Q: A phenylalanine sits in a surface loop of the target, the addiction module toxin RelE from the Bacteroidota/Chlorobiota group. How does a minibinder meet it?

Target: MAKRVIWSHQAHINRKEILQYWNERNKSNQYSRKLNELIKNAVIQISIFPKIGIPTDFEDVRCKTLKDYRIFYKEESDTISILSIWDCRKNPDEIKKIL

Starting binder: DKEILAALMMQGFLDILADIKHGRFYKYPAKDYDGDPEAEFQAHLKKLLKKLKKEFGVSEKDAKKFSKKATKKFKKLSPDQQKAAVAQFAEINQ

This is the structural model for those sequences.
Amino acid sequence: MAKRVIWSHQAHINRKEILQYWNERNKSNQYSRKLNELIKNAVIQISIFPKIGIPTDFEDVRCKTLKDYRIFYKEESDTISILSIWDCRKNPDEIKKIL
Amino acid sequence: DKEILAALMMQGFLDILADIKHGRFYKYPAKDYDGDPEAEFQAHLKKLLKKLKKEFGVSEKDAKKFSKKATKKFKKLSPDQQKAAVAQFAEINQ
Repeated sequence: MAKRVIWSHQAHINRKEILQYWNERNKSNQYSRKLNELIKNAVIQISIFPKIGIPTDFEDVRCKTLKDYRIFYKEESDTISILSIWDCRKNPDEIKKIL
Repeated sequence: DKEILAALMMQGFLDILADIKHGRFYKYPAKDYDGDPEAEFQAHLKKLLKKLKKEFGVSEKDAKKFSKKATKKFKKLSPDQQKAAVAQFAEINQ
């Protein structure tokens, strides 16, 4: 059964900034609309099969890959908390700041 | 609705195998493994497909297509990657 999804403030900001980056780079929202659909679909996958993501070094935090991004989330009894969306091309040391 | 969700889930499971192939996983089984990884993978895949058929109405035709594609990707994995795939799919079925 699908678990209820909660978006953290950080994850909401991450998604907004990612979509805005592509809008600015492409001078169009065509790719960002597609990417947003992929993000929504990945979150649906997580909500139905929470263990679809790979465990991380952070306790109870799993990661699901989506293109060049990683969606970090935590599974709890009744909910999935989307913690952050990370660009895999950024410095790995910075990920600790958003978890 | 259900058909779109089923396709989405099957693609998500194929993406796991691609992630393992490209080294995008954080945890790897380190234990000696004396089982048959392909046989265990097929058992987990069968259990997943049974659940998808029950919950989302996946047709036998679509299930066979997915199974063939998943098996092909699994066979391209190294022995250590196959162990990781078995472990990941075992967790999904919990």

A: The binder surrounds that ring, Phe49, and the neighboring target residues Ile48 and Ile52 with greasy side chains from helices 1, 2 and 4. All structures and outcomes here are computed, so real binding may differ. Each step makes several swaps in the reference, the best binder so far, and is judged against it.

Q: What does L5M+A18D+I92M do?

A: It brings a predicted loss. Binder Met5 reaches target Ile48, but Met92 in helix 4 gives up target Lys51, and binder Phe13 leaves the Phe49/Ile52 patch. Thinner packing may be the cost.

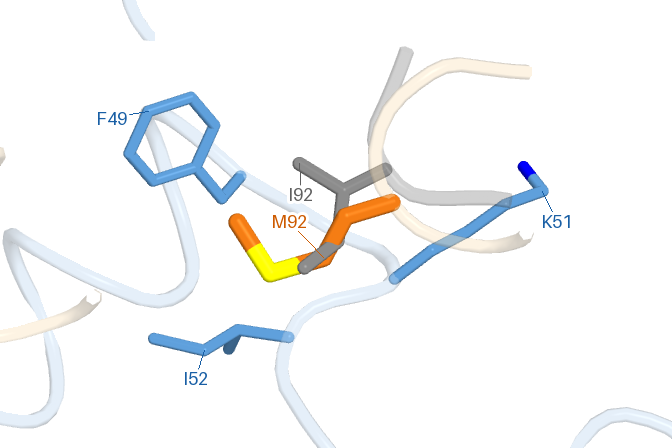
I92M by target Phe49, Lys51 and Ile52, with the old side chain gray, the new orange and the target blue. These views use one predicted model apiece and draw its polar contacts as dashes; the text follows the consensus of the predictions, so the two can differ.

Q: And L8I+F25G+I92Q?

A: The predicted loss is large, with no reliable placement of the binder. Gly25 strips a loop ring from target Ile54, and Gln92 brings a polar amide to the Phe49 patch. Either could hurt.

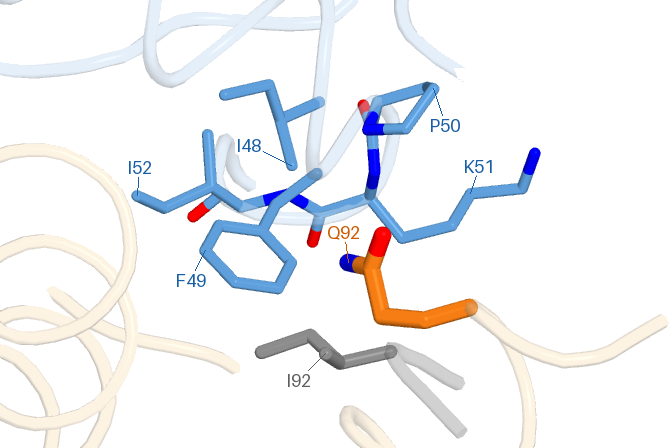
I92Q near target Phe49, Lys51 and Ile52.

Q: How about D80K+Q88R+E91D, all in helix 4?

A: A loss is predicted. Binder Asp91 keeps the salt bridge to target Arg62 but leaves target Lys51. Arg88 still hydrogen-bonds to the target backbone, yet brings positive charge near Arg62, a plausible penalty.

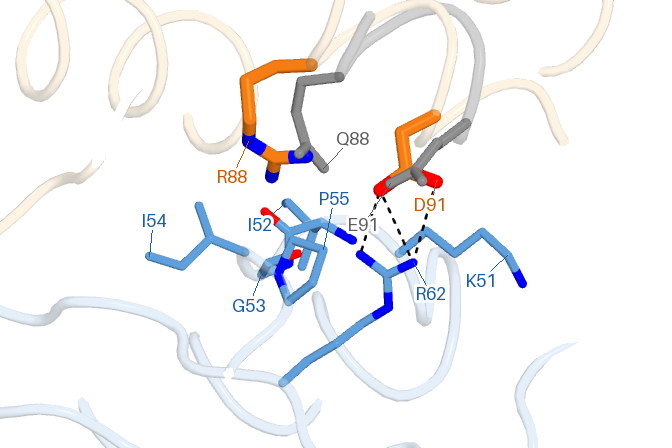
Q88R+E91D around target Lys51, Gly53 and Arg62.

Q: What comes of M9L+F13M+Y26L?

A: The prediction is essentially unchanged. Binder Leu9 and Met13 in helix 1 still cover target Phe49, and Leu26 keeps target Ile54. Contacts with target Gln45, Ile52, Thr56 and Cys63 thin out at no evident cost.

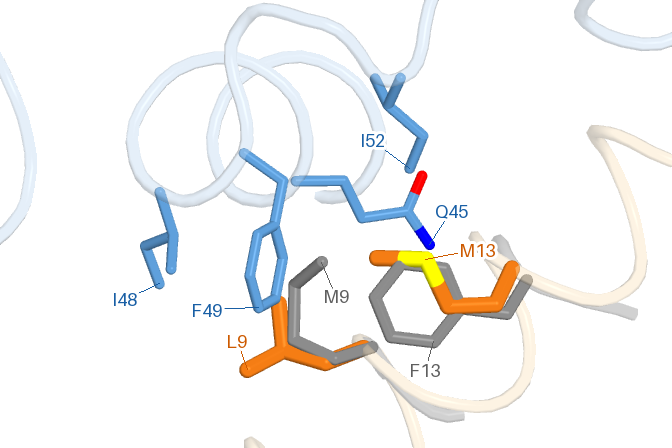
M9L+F13M against target Gln45, Ile48, Phe49 and Ile52.

Q: And L8Y+F13I+E91P?

A: A large predicted loss, with no dependable pose. Tyrosine may be too bulky where binder Leu8 lies against target Asn41, Ile44 and Gln45. Proline removes the charge that pairs with target Arg62 and could distort helix 4.

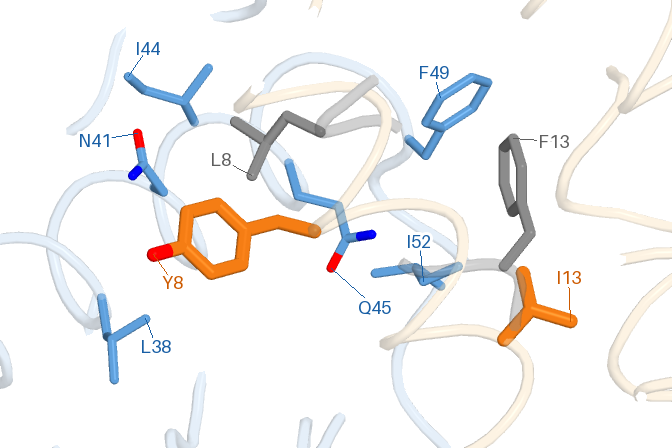
L8Y+F13I beside target Asn41, Ile44, Gln45 and Phe49.

Q: What about D19E+F25Y+Q88R?

A: This gives a predicted loss. Binder Tyr25 keeps target Ile54, but Glu19 leaves target Thr65 and binder Phe13 slips off its patch. Arg88 again sits near target Arg62, consistent with repulsion.

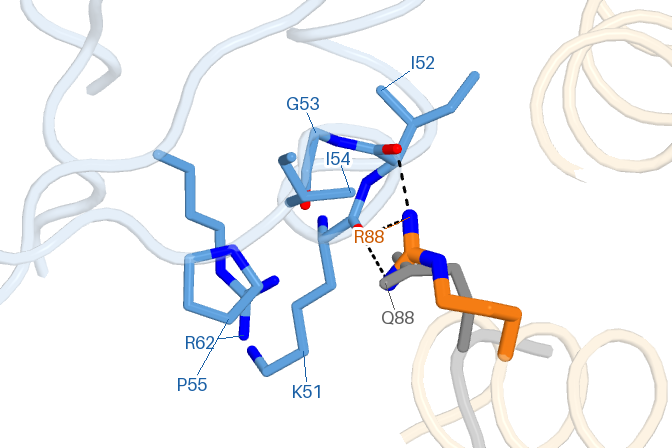
Q88R near target Ile52, Gly53 and Arg62.

Q: How does F25N+F56V+S67Q fare?

A: It comes out as a predicted loss. The smaller Asn25 and Val56 only graze target Ile54 and Ile48, where the binder's rings rest in the reference, perhaps leaving gaps. Position 67 makes no lasting contact.

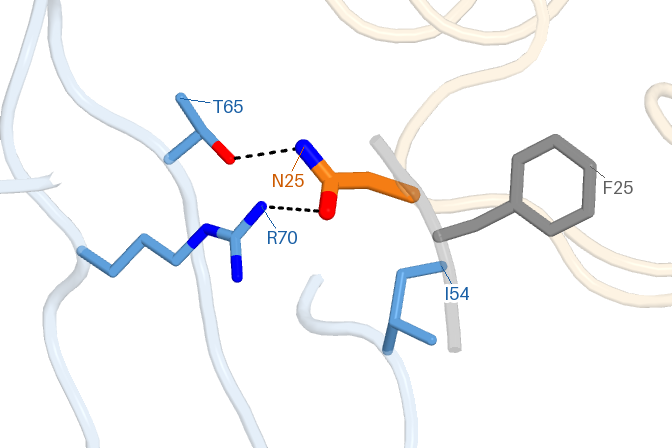
F25N near target Ile54, Thr65 and Arg70.

Q: And F13W+Y26S+K27I?

A: Here the predicted loss is large and the pose uncertain. Binder Trp13 may crowd target Phe49, while the loop loses the side chains that meet target Ile54, Pro55, Thr56 and Cys63.

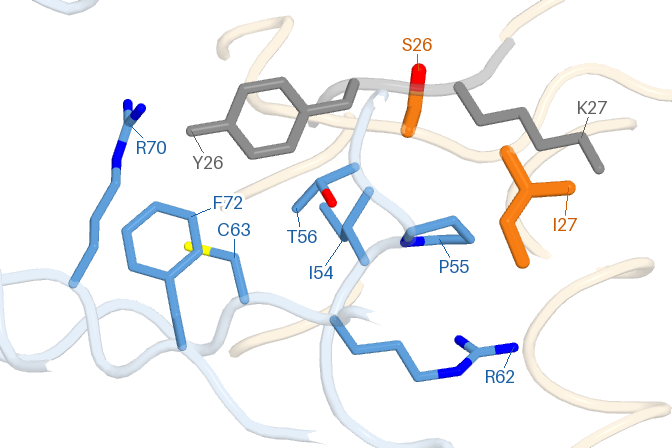
Y26S+K27I by target Ile54, Pro55, Thr56 and Cys63.

Q: What does L8I+F25D+I92M give?

A: A predicted gain, and it becomes the reference. Binder Ile8 keeps leucine's contacts, while Met92 holds target Lys51 and Ile52 but leaves Phe49. Asp25 trades packing on target Ile54 for a salt bridge with target Arg70. That pairing is an appealing explanation, though no swap is isolated.

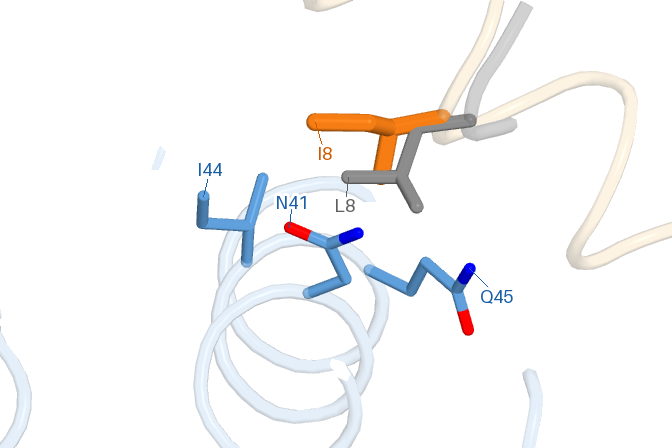
L8I against target Asn41, Ile44 and Gln45.

Q: From there, I16L+F56Y+M92I?

A: Predicted binding holds about level, so the reference stays. Binder Ile92 regains target Phe49 and Tyr56 keeps target Ile48, while Leu16 loosens from target Ile52. These shifts may cancel.

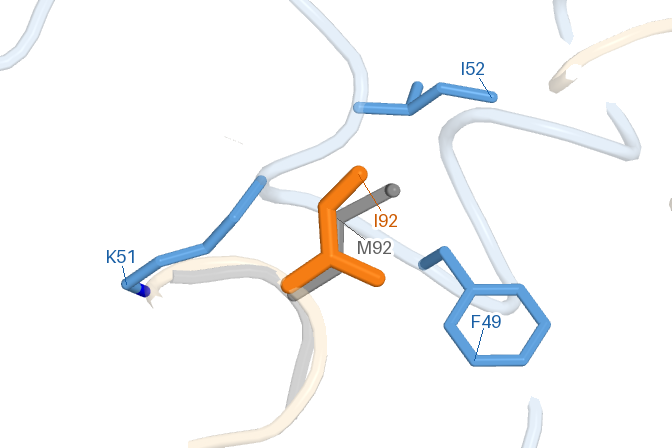
M92I beside target Phe49, Lys51 and Ile52.

Q: And Y26F+Q88E+M92L?

A: The result is a large predicted loss without a trustworthy pose. Binder Gln88 hydrogen-bonds to the backbone of target Lys51, Ile52 and Gly53. Glutamate cannot donate such bonds, which may matter more than the two conservative swaps.

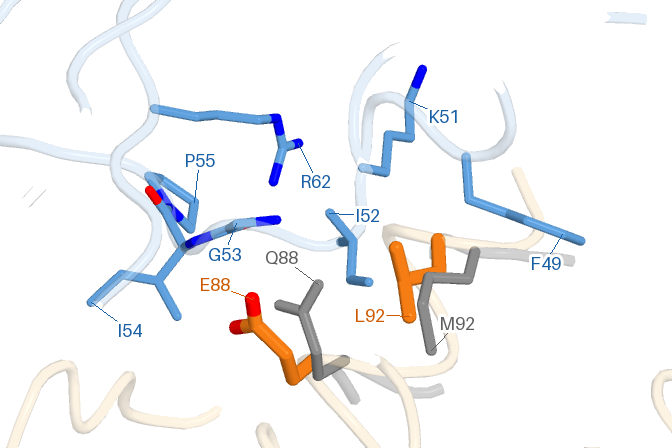
Q88E+M92L, overlaid on the earlier pose, near target Phe49, Ile52 and Gly53.

Q: What happens with G12T+Y28M+L48I?

A: A large loss is predicted, and the binder shifts. Its Thr12 gains contacts with target Gln45, Phe49 and Ile52, but its Ile8 loses the backbone bond to Gln45 and its Ile48 misses Phe49. Filling the space over glycine may push helix 1 out of place.

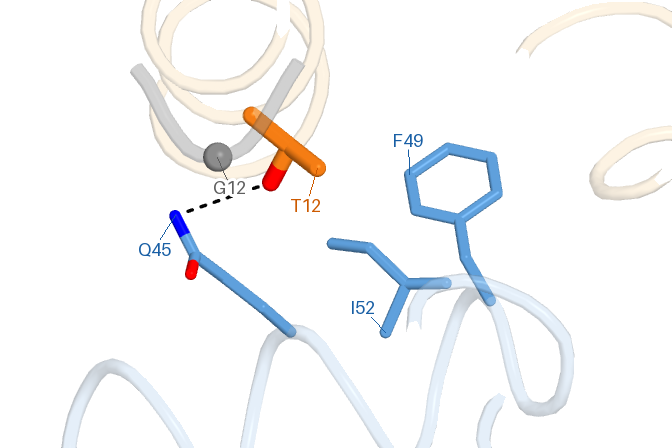
G12T among target Gln45, Phe49 and Ile52.

Q: How about F13D+R24L+L52F?

A: That is a large predicted loss, with no convincing pose. Binder Asp13 replaces a ring on target Phe49 with a charge that is probably costly to bury. The other two positions only brush the target in the reference.

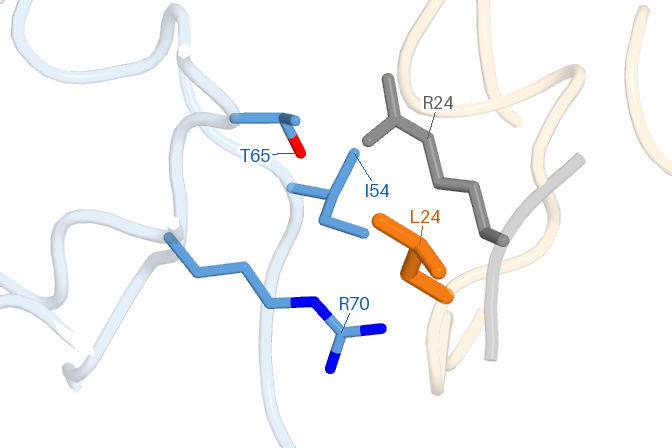
R24L near target Ile54, Thr65 and Arg70.

Q: And M9I+D19N+M92E?

A: Again the predicted loss is large and the placement unreliable. Binder Glu92 brings charge toward the greasy target Ile52, and branched Ile9 may lack methionine's reach across target Gln45, Ile48 and Phe49.

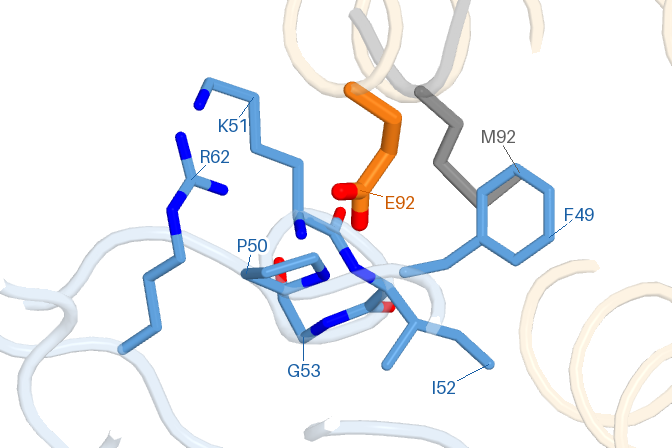
M92E, overlaid on the earlier pose, by target Phe49, Lys51 and Ile52.

Q: What of D25E+L52H+M92Y?

A: The step ends in a large predicted loss and no settled pose. Binder Glu25 keeps its charge but changes its reach toward target Arg70. His52 adds polarity beside target Phe49, and Tyr92 may be too large for its spot.

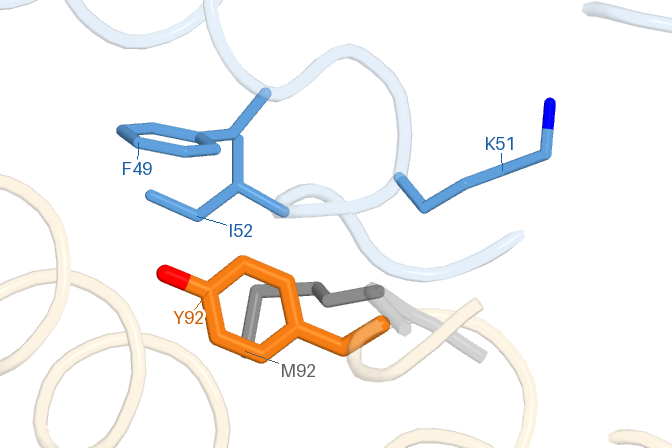
M92Y near target Phe49, Lys51 and Ile52.

Q: And F13Y+R24E+Q88Y?

A: A large predicted loss follows, with the pose in doubt. Binder Tyr13 adds a hydroxyl near target Phe49, Glu24 reverses a loop charge, and Tyr88 removes the amide that bonds to the target backbone. Their effects cannot be separated.

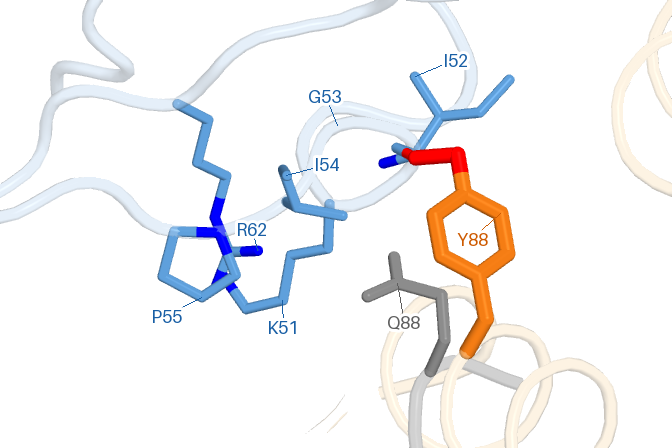
Q88Y by target Lys51, Ile52 and Gly53.

Q: What does L5I+L48M+E91D do?

A: It yields a predicted gain and takes over as the reference. Binder Ile5 stays at the fringe, Met48 keeps target Phe49, and Asp91 keeps target Lys51 and Arg62. The binder's own Lys51 now hydrogen-bonds to the backbone of target Ile48 and Met92 reaches Phe49, though Gln88 loses a backbone bond. A closer fit around the ring may explain it.

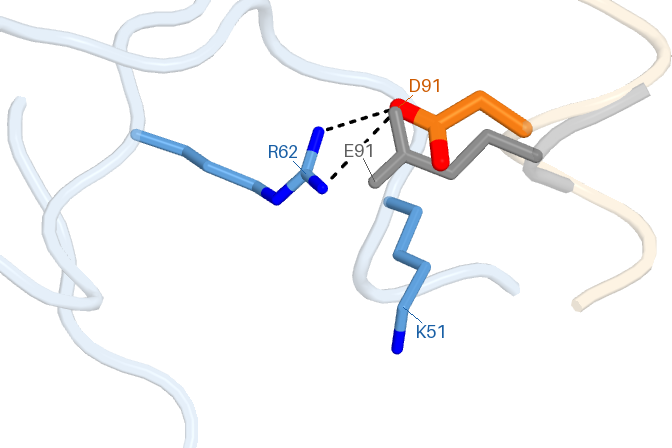
E91D with target Lys51 and Arg62.

Q: And D25N+Y26R+K51Q?

A: The model predicts a large loss. Neutral Asn25 rests on target Ile54 without the Arg70 salt bridge, and Arg26 finds no stable partner. Binder Gln51 keeps target Phe49 but drops the bond to target Ile48. The lost polar links are likely contributors.

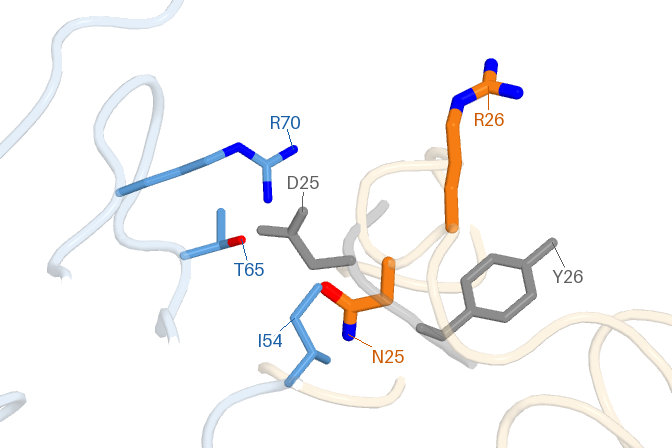
D25N+Y26R near target Ile54, Thr65 and Arg70.

Q: How about Q11N+Y26L+Q94L?

A: The predicted loss is large, with no credible pose. In the reference, binder Gln94 lies against target Lys51, while Gln11 and Tyr26 hardly meet the target. Y26L appears earlier in a neutral step, and the contacts offer no clear explanation.

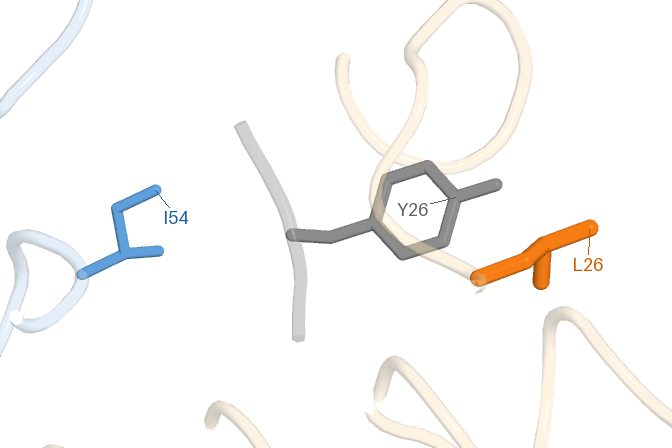
Y26L, overlaid on the earlier pose, beside target Ile54.

Q: Which design is best overall?

A: The one carrying L5I+L8I+F25D+L48M+E91D+I92M, a large predicted gain over the start with a confidently modelled interface.

Final binder: DKEIIAAIMMQGFLDILADIKHGRDYKYPAKDYDGDPEAEFQAHLKKMLKKLKKEFGVSEKDAKKFSKKATKKFKKLSPDQQKAAVAQFADMNQ

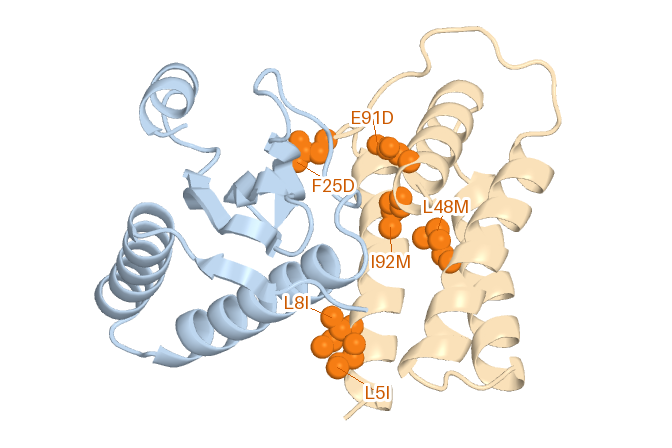
The final complex, with the target pale blue, the binder pale orange and side chains that differ from the start as orange spheres.

Q: So what does this target want from a binder?

A: The predictions favor hydrophobic cover over target Ile48, Phe49 and Ile52, supplied by binder Met9, Phe13, Ile16, Met48, Phe56 and Met92. Binder Ile8 fits against the target helix at Asn41, Ile44 and Gln45. Around that core, they favor acids at binder positions 25 and 91, facing target Arg70 and Arg62, and hydrogen-bond donors, binder Lys51 and Gln88, facing the target backbone.

They disfavor charged or polar side chains at binder positions 13 and 92, extra bulk at 8 and 12, and positive charge at 88. Since the swaps always come in groups, these preferences are inferences about each position.